Client: The target is an EthD domain-containing protein: MVYRVINLVYRSPNMTPEQFRHHYETVHAPLAVECTDPRNAPLSYTRRYVVDTGARPRGIAAPDFDCIAELTFRDEATWLRYLEGLTTGENGKRIAEDSLIFQRAAEAKLSAMELEETTVLSAETS

The starting nanobody, numbered sequentially, is: QVQLQESGGGLVQAGGSLRLSCAASGHASDLKLSGWFRQAPGKEREFVGAILWFLGKTSYADSVKDRFTISRDNAKNTVYLEMNNLKPEDTAVYYCAALYYVPEDISTPDDYDYWGQGTQVTVSS

Consultant: The structures and binding effects here, however plausible, are predictions and not measurements.

Client: The first step is Y101I, in the binder's CDR3, where the tyrosine rests on target G92, K93 and A96. Would this variant be preferred over the starting design?

Consultant: No, the starting design is predicted to bind far better and remains the current lead. The variant has no reliable placement. A short, branched isoleucine probably cannot cover this helical surface as tyrosine does.

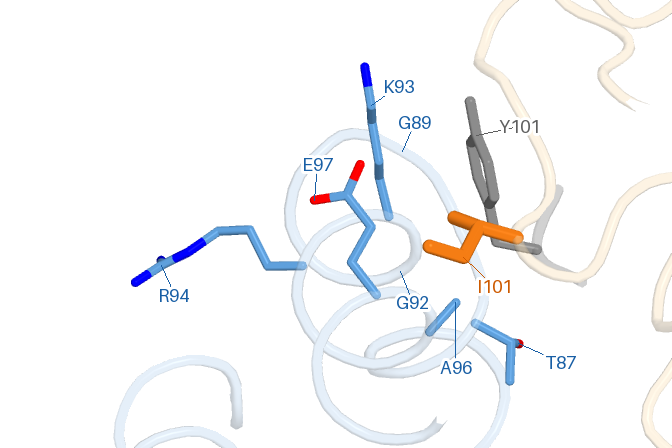
Y101I laid onto the earlier pose, with the old side chain gray, the new one orange and target residues, including G92, K93 and A96, blue. Each close-up shows one of several predicted models, with close polar atoms joined by dashes; the text counts only contacts that most of the models share.

Client: Predict the consequence of H27L, D30T, Y101V and Y114E. Besides binder Y101's contacts, D30 meets target A105, H27 grazes target R104 and A105, and Y114 grazes target L100.

Consultant: Probably much weaker engagement, with no convincing binding mode. Losing binder Y101 may be enough, though the other mutations could contribute.

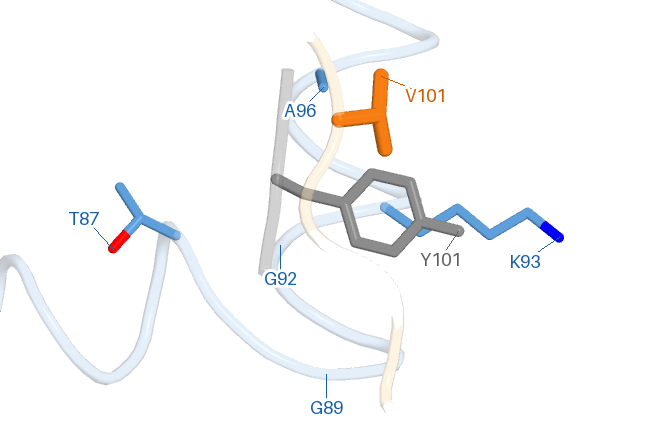
Y101V beside target G92, K93 and A96.

Client: If D30I alone went into CDR1, replacing the aspartate against target A105, would the complex be more or less stable?

Consultant: More stable, as modelled, so D30I enters the current lead. The isoleucine lies against target L100, A105 and A106, a nonpolar patch that likely suits a hydrocarbon better than a charge. Binder Y100 also gains contact with target A96 and E97, hydrogen bonding to the latter.

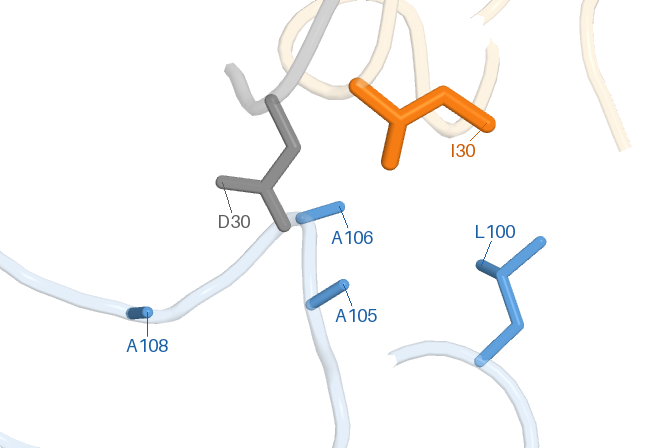
D30I beside target L100, A105 and A106.

Client: Would a variant with S29A, K32R and E104K be preferred over the current lead? The serine hydrogen bonds to target A106's backbone, the lysine meets target T87, and the glutamate brushes target G89.

Consultant: No, the current lead is expected to bind better. The alanine touches target A106 without that bond, the arginine has no lasting contact, and the new lysine meets target G89. Binder H27 and I30 also lose target A106, suggesting a looser CDR1.

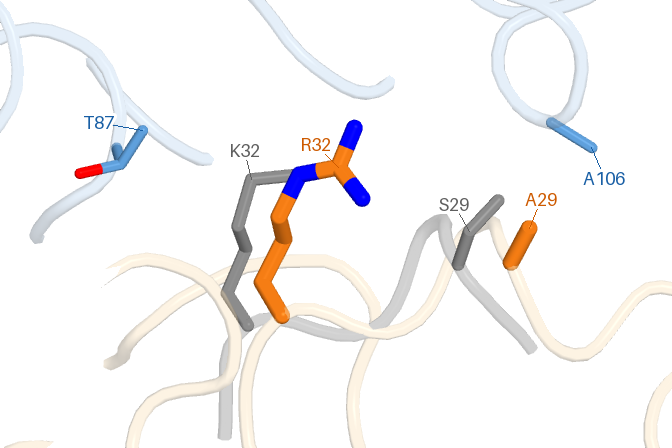
S29A and K32R beside target T87 and A106.

Client: Predict the effect of I30S, K32L, Y100N and D111N. Binder I30 covers the nonpolar patch, K32 meets target T87, Y100 holds target A96 and E97, and the aspartate has no regular partner.

Consultant: Probably much weaker engagement. No dependable pose emerges, perhaps because small polar residues remove packing surface from two loops at once.

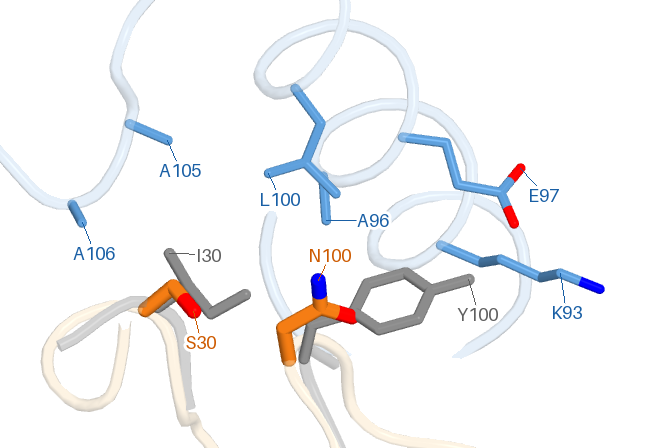
I30S and Y100N laid onto the earlier pose, near target E97, L100 and A105.

Client: With I30S, F54Y and Y100F, would the complex be more or less stable? Binder I30 and Y100 have those same partners, while F54, in CDR2, leans on target L80 and L83.

Consultant: Less stable, by prediction. The serine hydrogen bonds to the backbone of target A105 and A106, and the new tyrosine keeps only target L83. Binder F100 moves to target L100, losing the bond to target E97. The new hydrogen bonds apparently do not repay the losses.

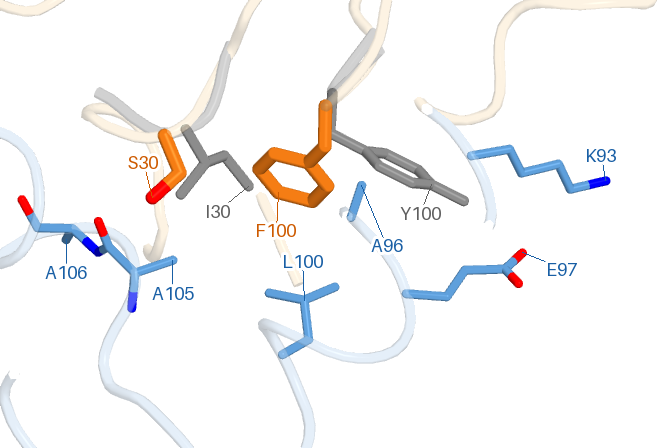
I30S and Y100F near target E97, L100, A105 and A106.

Client: Would S29F, I30L and F54W be preferred? They replace the serine bonded to target A106, the isoleucine on the nonpolar patch and the ring on target L80 and L83.

Consultant: No, the current lead is predicted to bind far better. The pose shifts: the new phenylalanine meets target A105, the leucine only skims target L100, and the tryptophan finds no stable partner. Binder Y100 also loses its bond to target E97. Added bulk may be displacing the loops.

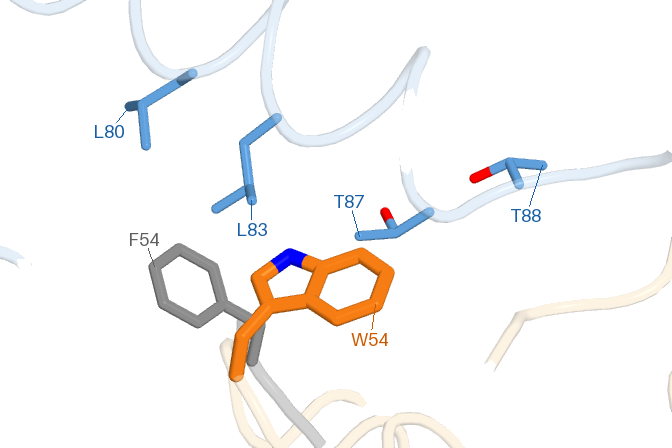
F54W near target L80, L83 and T87.

Client: Predict the consequence of I30V, F54K, Y100I and Y101G. The first three sites touch the nonpolar patch, target L80 and L83, and target A96 and E97. Binder Y101 now rests on target G89, G92 and K93.

Consultant: Probably much weaker engagement, without a credible pose. Removing three aromatic rings likely strips away much of the packing.

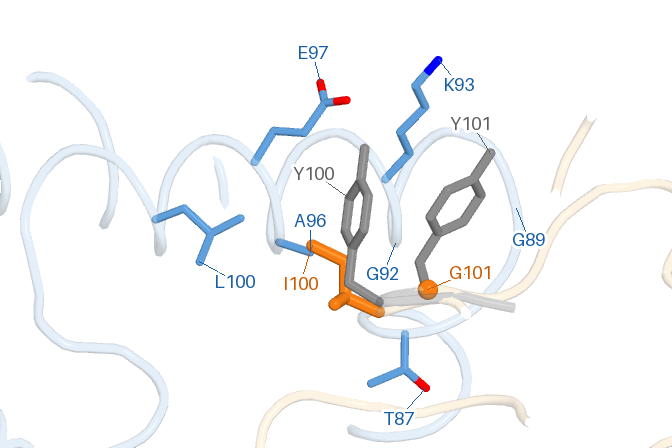
Y101G and Y100I laid onto the earlier pose, near target G92, K93 and E97.

Client: If F54L alone replaced the ring on target L80 and L83, would the complex be more or less stable?

Consultant: About equally stable in the prediction, so the current lead stays. Leucine keeps the contact with target L83, suggesting that a ring is dispensable here.

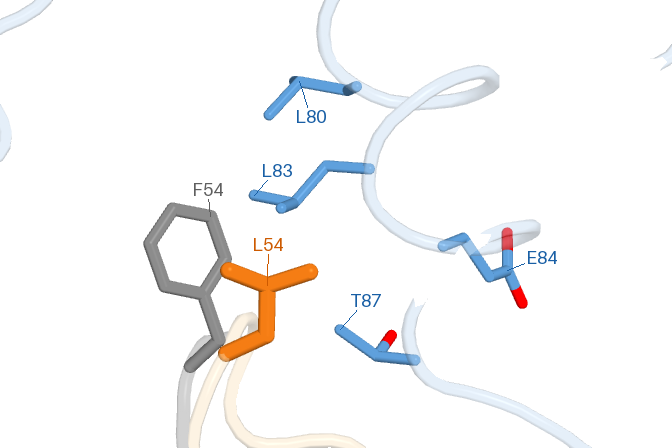
F54L beside target L80, L83 and E84.

Client: Would H27L, I30L and Y101Q be preferred? The histidine now touches target A106, the isoleucine the nonpolar patch, and the tyrosine target G89, G92 and K93.

Consultant: No, computed binding strongly favors the current lead, and the variant cannot be placed reliably. Glycines leave the target's backbone exposed, and glutamine may cover it less well than tyrosine, though the CDR1 mutations could also matter.

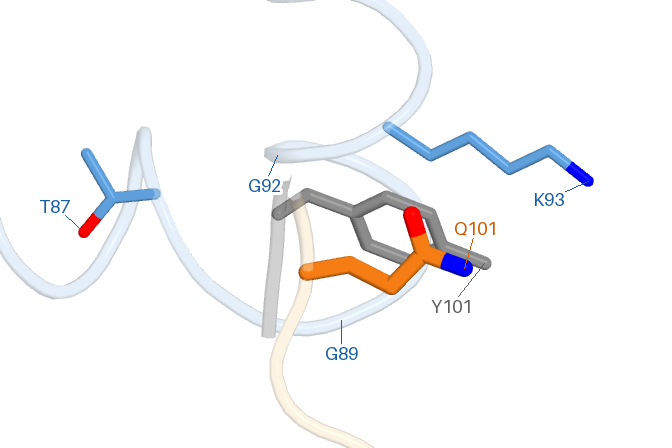
Y101Q beside target G89, G92 and K93.

Client: Predict the effect of F54Y alone, at the contact with target L80 and L83.

Consultant: Probably no change in engagement, and it is not carried forward. Tyrosine touches target L83 and T87. This tolerance suggests that the earlier setback with I30S, F54Y and Y100F comes mainly from the other two mutations.

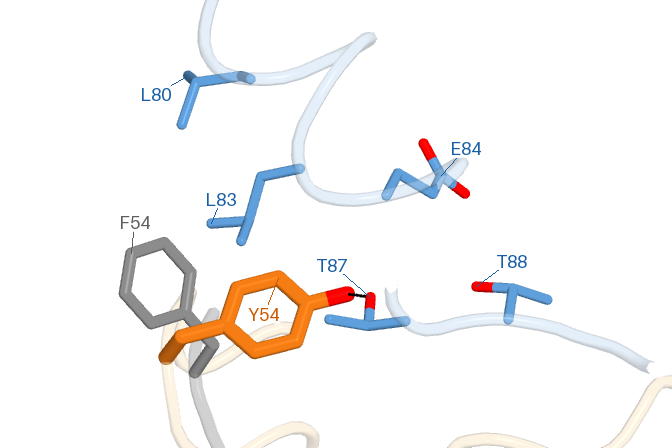
F54Y beside target L80, L83 and T87.

Client: How would S29H, I30V and Y101K affect the complex's stability? The old residues contact target A106's backbone, the nonpolar patch, and target G89, G92 and K93, respectively.

Consultant: It is predicted to be far less stable, with no trustworthy pose. A lysine near target K93 could add charge repulsion to the loss of the tyrosine, but its effect is not isolated.

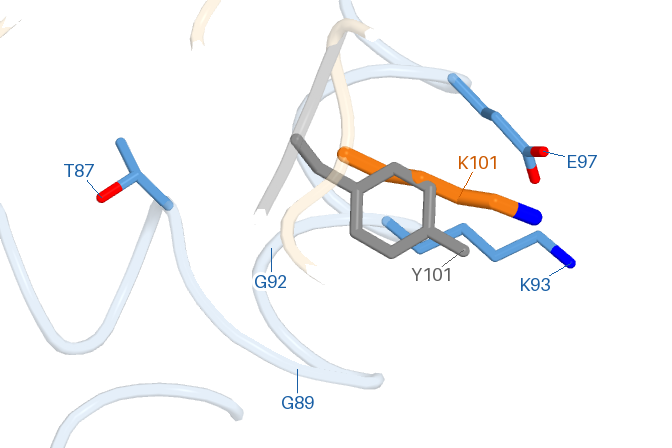
Y101K laid onto the earlier pose, near target G89, G92 and K93.

Client: Would S34T, F54L and T108I be preferred? Only the phenylalanine has consistent contacts, with target L80 and L83.

Consultant: Yes, this variant is predicted to bind better and becomes the current lead. The leucine meets target L83 and E84, while binder T34 and I108 have no persistent contact. Since F54L alone is neutral, the other two may help indirectly, but the contacts do not explain the gain.

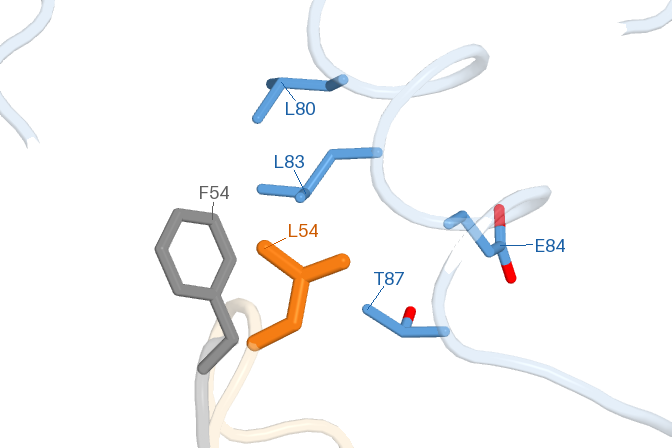
F54L near target L83, E84 and T87.

Client: Predict the consequence of I30V, L54I, Y101F and E104K. On the target, the isoleucine now touches A105 and A106, the leucine L83 and E84, the tyrosine G92 and K93, and the glutamate G89.

Consultant: Probably much weaker engagement, with no clear binding mode. Keeping a ring at binder position 101 is not enough in this combination. The hydroxyl may matter, or the other mutations may be responsible.

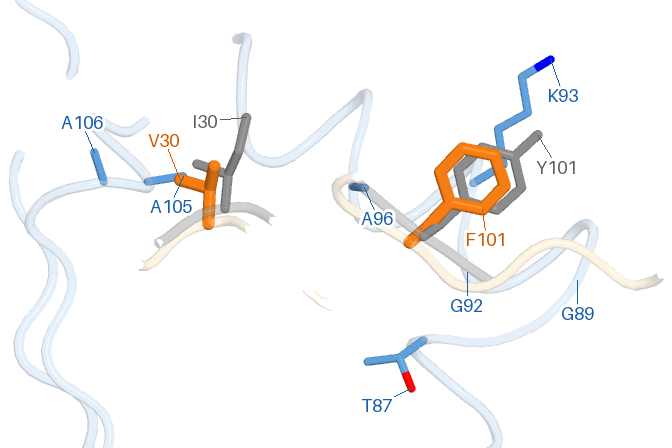
Y101F and I30V near target G92, K93, A105 and A106.

Client: With H27Y, S29Q, Y100R and Y101E, would the complex be more or less stable? The first two sites contact target A106, and the tyrosines span target G92, K93, A96 and E97.

Consultant: Far less stable, as computed, and its arrangement is uncertain. Flexible charged side chains probably substitute poorly for the two rings along this helix.

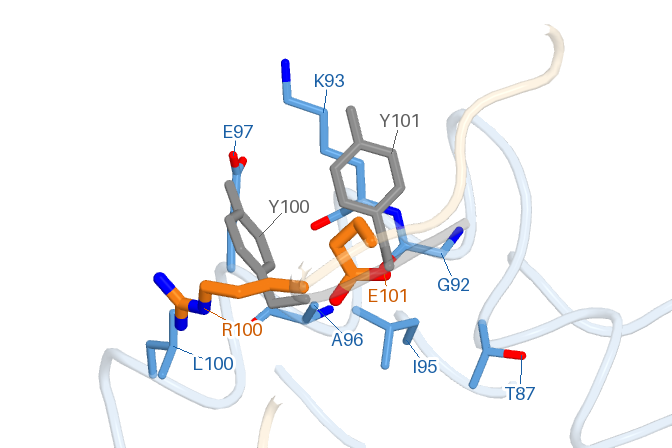
Y101E and Y100R laid onto the earlier pose, near target K93, A96 and E97.

Client: Would L52I, L99N and Y100F be preferred? Neither leucine touches the target consistently, while the tyrosine lies on target A96 and E97 and hydrogen bonds to the latter.

Consultant: No, the current lead is expected to bind better. The phenylalanine contacts target L100 instead, and the other two sites gain no partners. The lost hydrogen bond is a plausible cause.

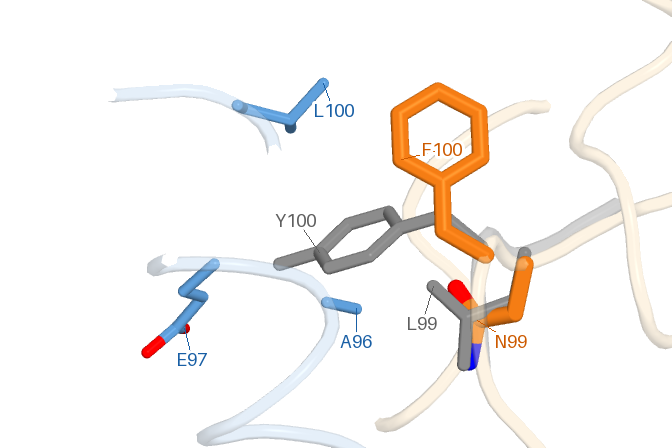
Y100F and L99N with target A96, E97 and L100.

Client: Predict the effect of Y100F alone, at that same contact with target A96 and E97.

Consultant: Probably weaker engagement, so the current lead stands. The ring still touches both residues but cannot hydrogen bond to target E97, which suggests that the hydroxyl contributes in this design.

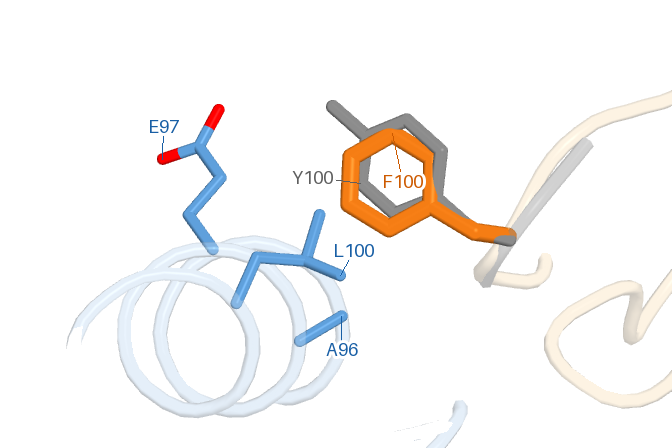
Y100F beside target A96, E97 and L100.

Client: If H27M, L33A, L99N and Y100F went in, would the complex be more or less stable? The histidine touches target A106, the tyrosine holds target A96 and E97, and neither leucine has a lasting contact.

Consultant: More stable, by prediction, making this the current lead. Methionine reaches target L100 as well as A106, and the phenylalanine also meets target L100. Binder A33 and N99 make no regular contact. Because L99N and Y100F fare worse alongside L52I, the difference lies with H27M, L33A or keeping binder L52. Nonpolar packing around target L100 may outweigh the lost hydrogen bond.

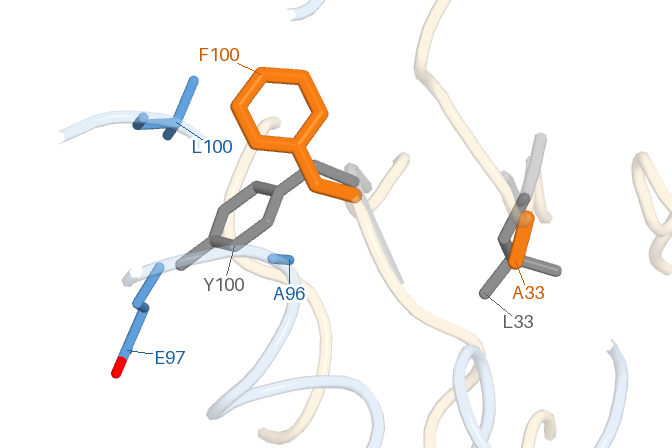
Y100F and L33A with target A96, E97 and L100.

Client: Which design is best overall?

Consultant: That one, which is predicted to bind far better than the start, with a confidently modelled interface. It carries H27M, D30I, L33A, S34T, F54L, L99N, Y100F and T108I: QVQLQESGGGLVQAGGSLRLSCAASGMASILKATGWFRQAPGKEREFVGAILWLLGKTSYADSVKDRFTISRDNAKNTVYLEMNNLKPEDTAVYYCAANFYVPEDISIPDDYDYWGQGTQVTVSS

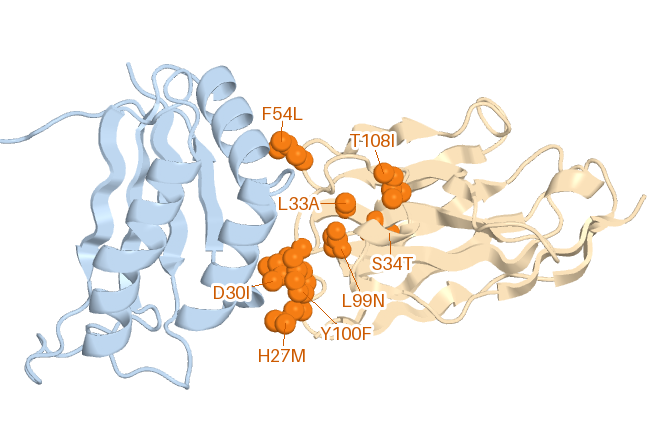
The final complex, with the target pale blue, the binder pale orange and side chains that differ from the start as orange spheres.

Client: What does this target want from a binder?

Consultant: The predictions favor nonpolar cover for target L100, A105 and A106. Binder I30 has the clearest support, with M27 and F100 joining it as part of a combination. Otherwise, binder position 100 does better as a tyrosine bonded to target E97.

They also favor keeping binder Y101 on target G92 and K93, as every variant lacking it fares far worse. Next to it, binder V102 makes backbone hydrogen bonds with target T87 and G89, though no step tests that position. Binder S29, bonded to target A106's backbone, and binder K32, on target T87, look worth keeping, although both are only changed in groups.

Binder position 54 accepts phenylalanine, leucine or tyrosine. The predictions argue against aspartate at binder position 30 and, less certainly, against serine there, bulky residues at 29 and tryptophan at 54.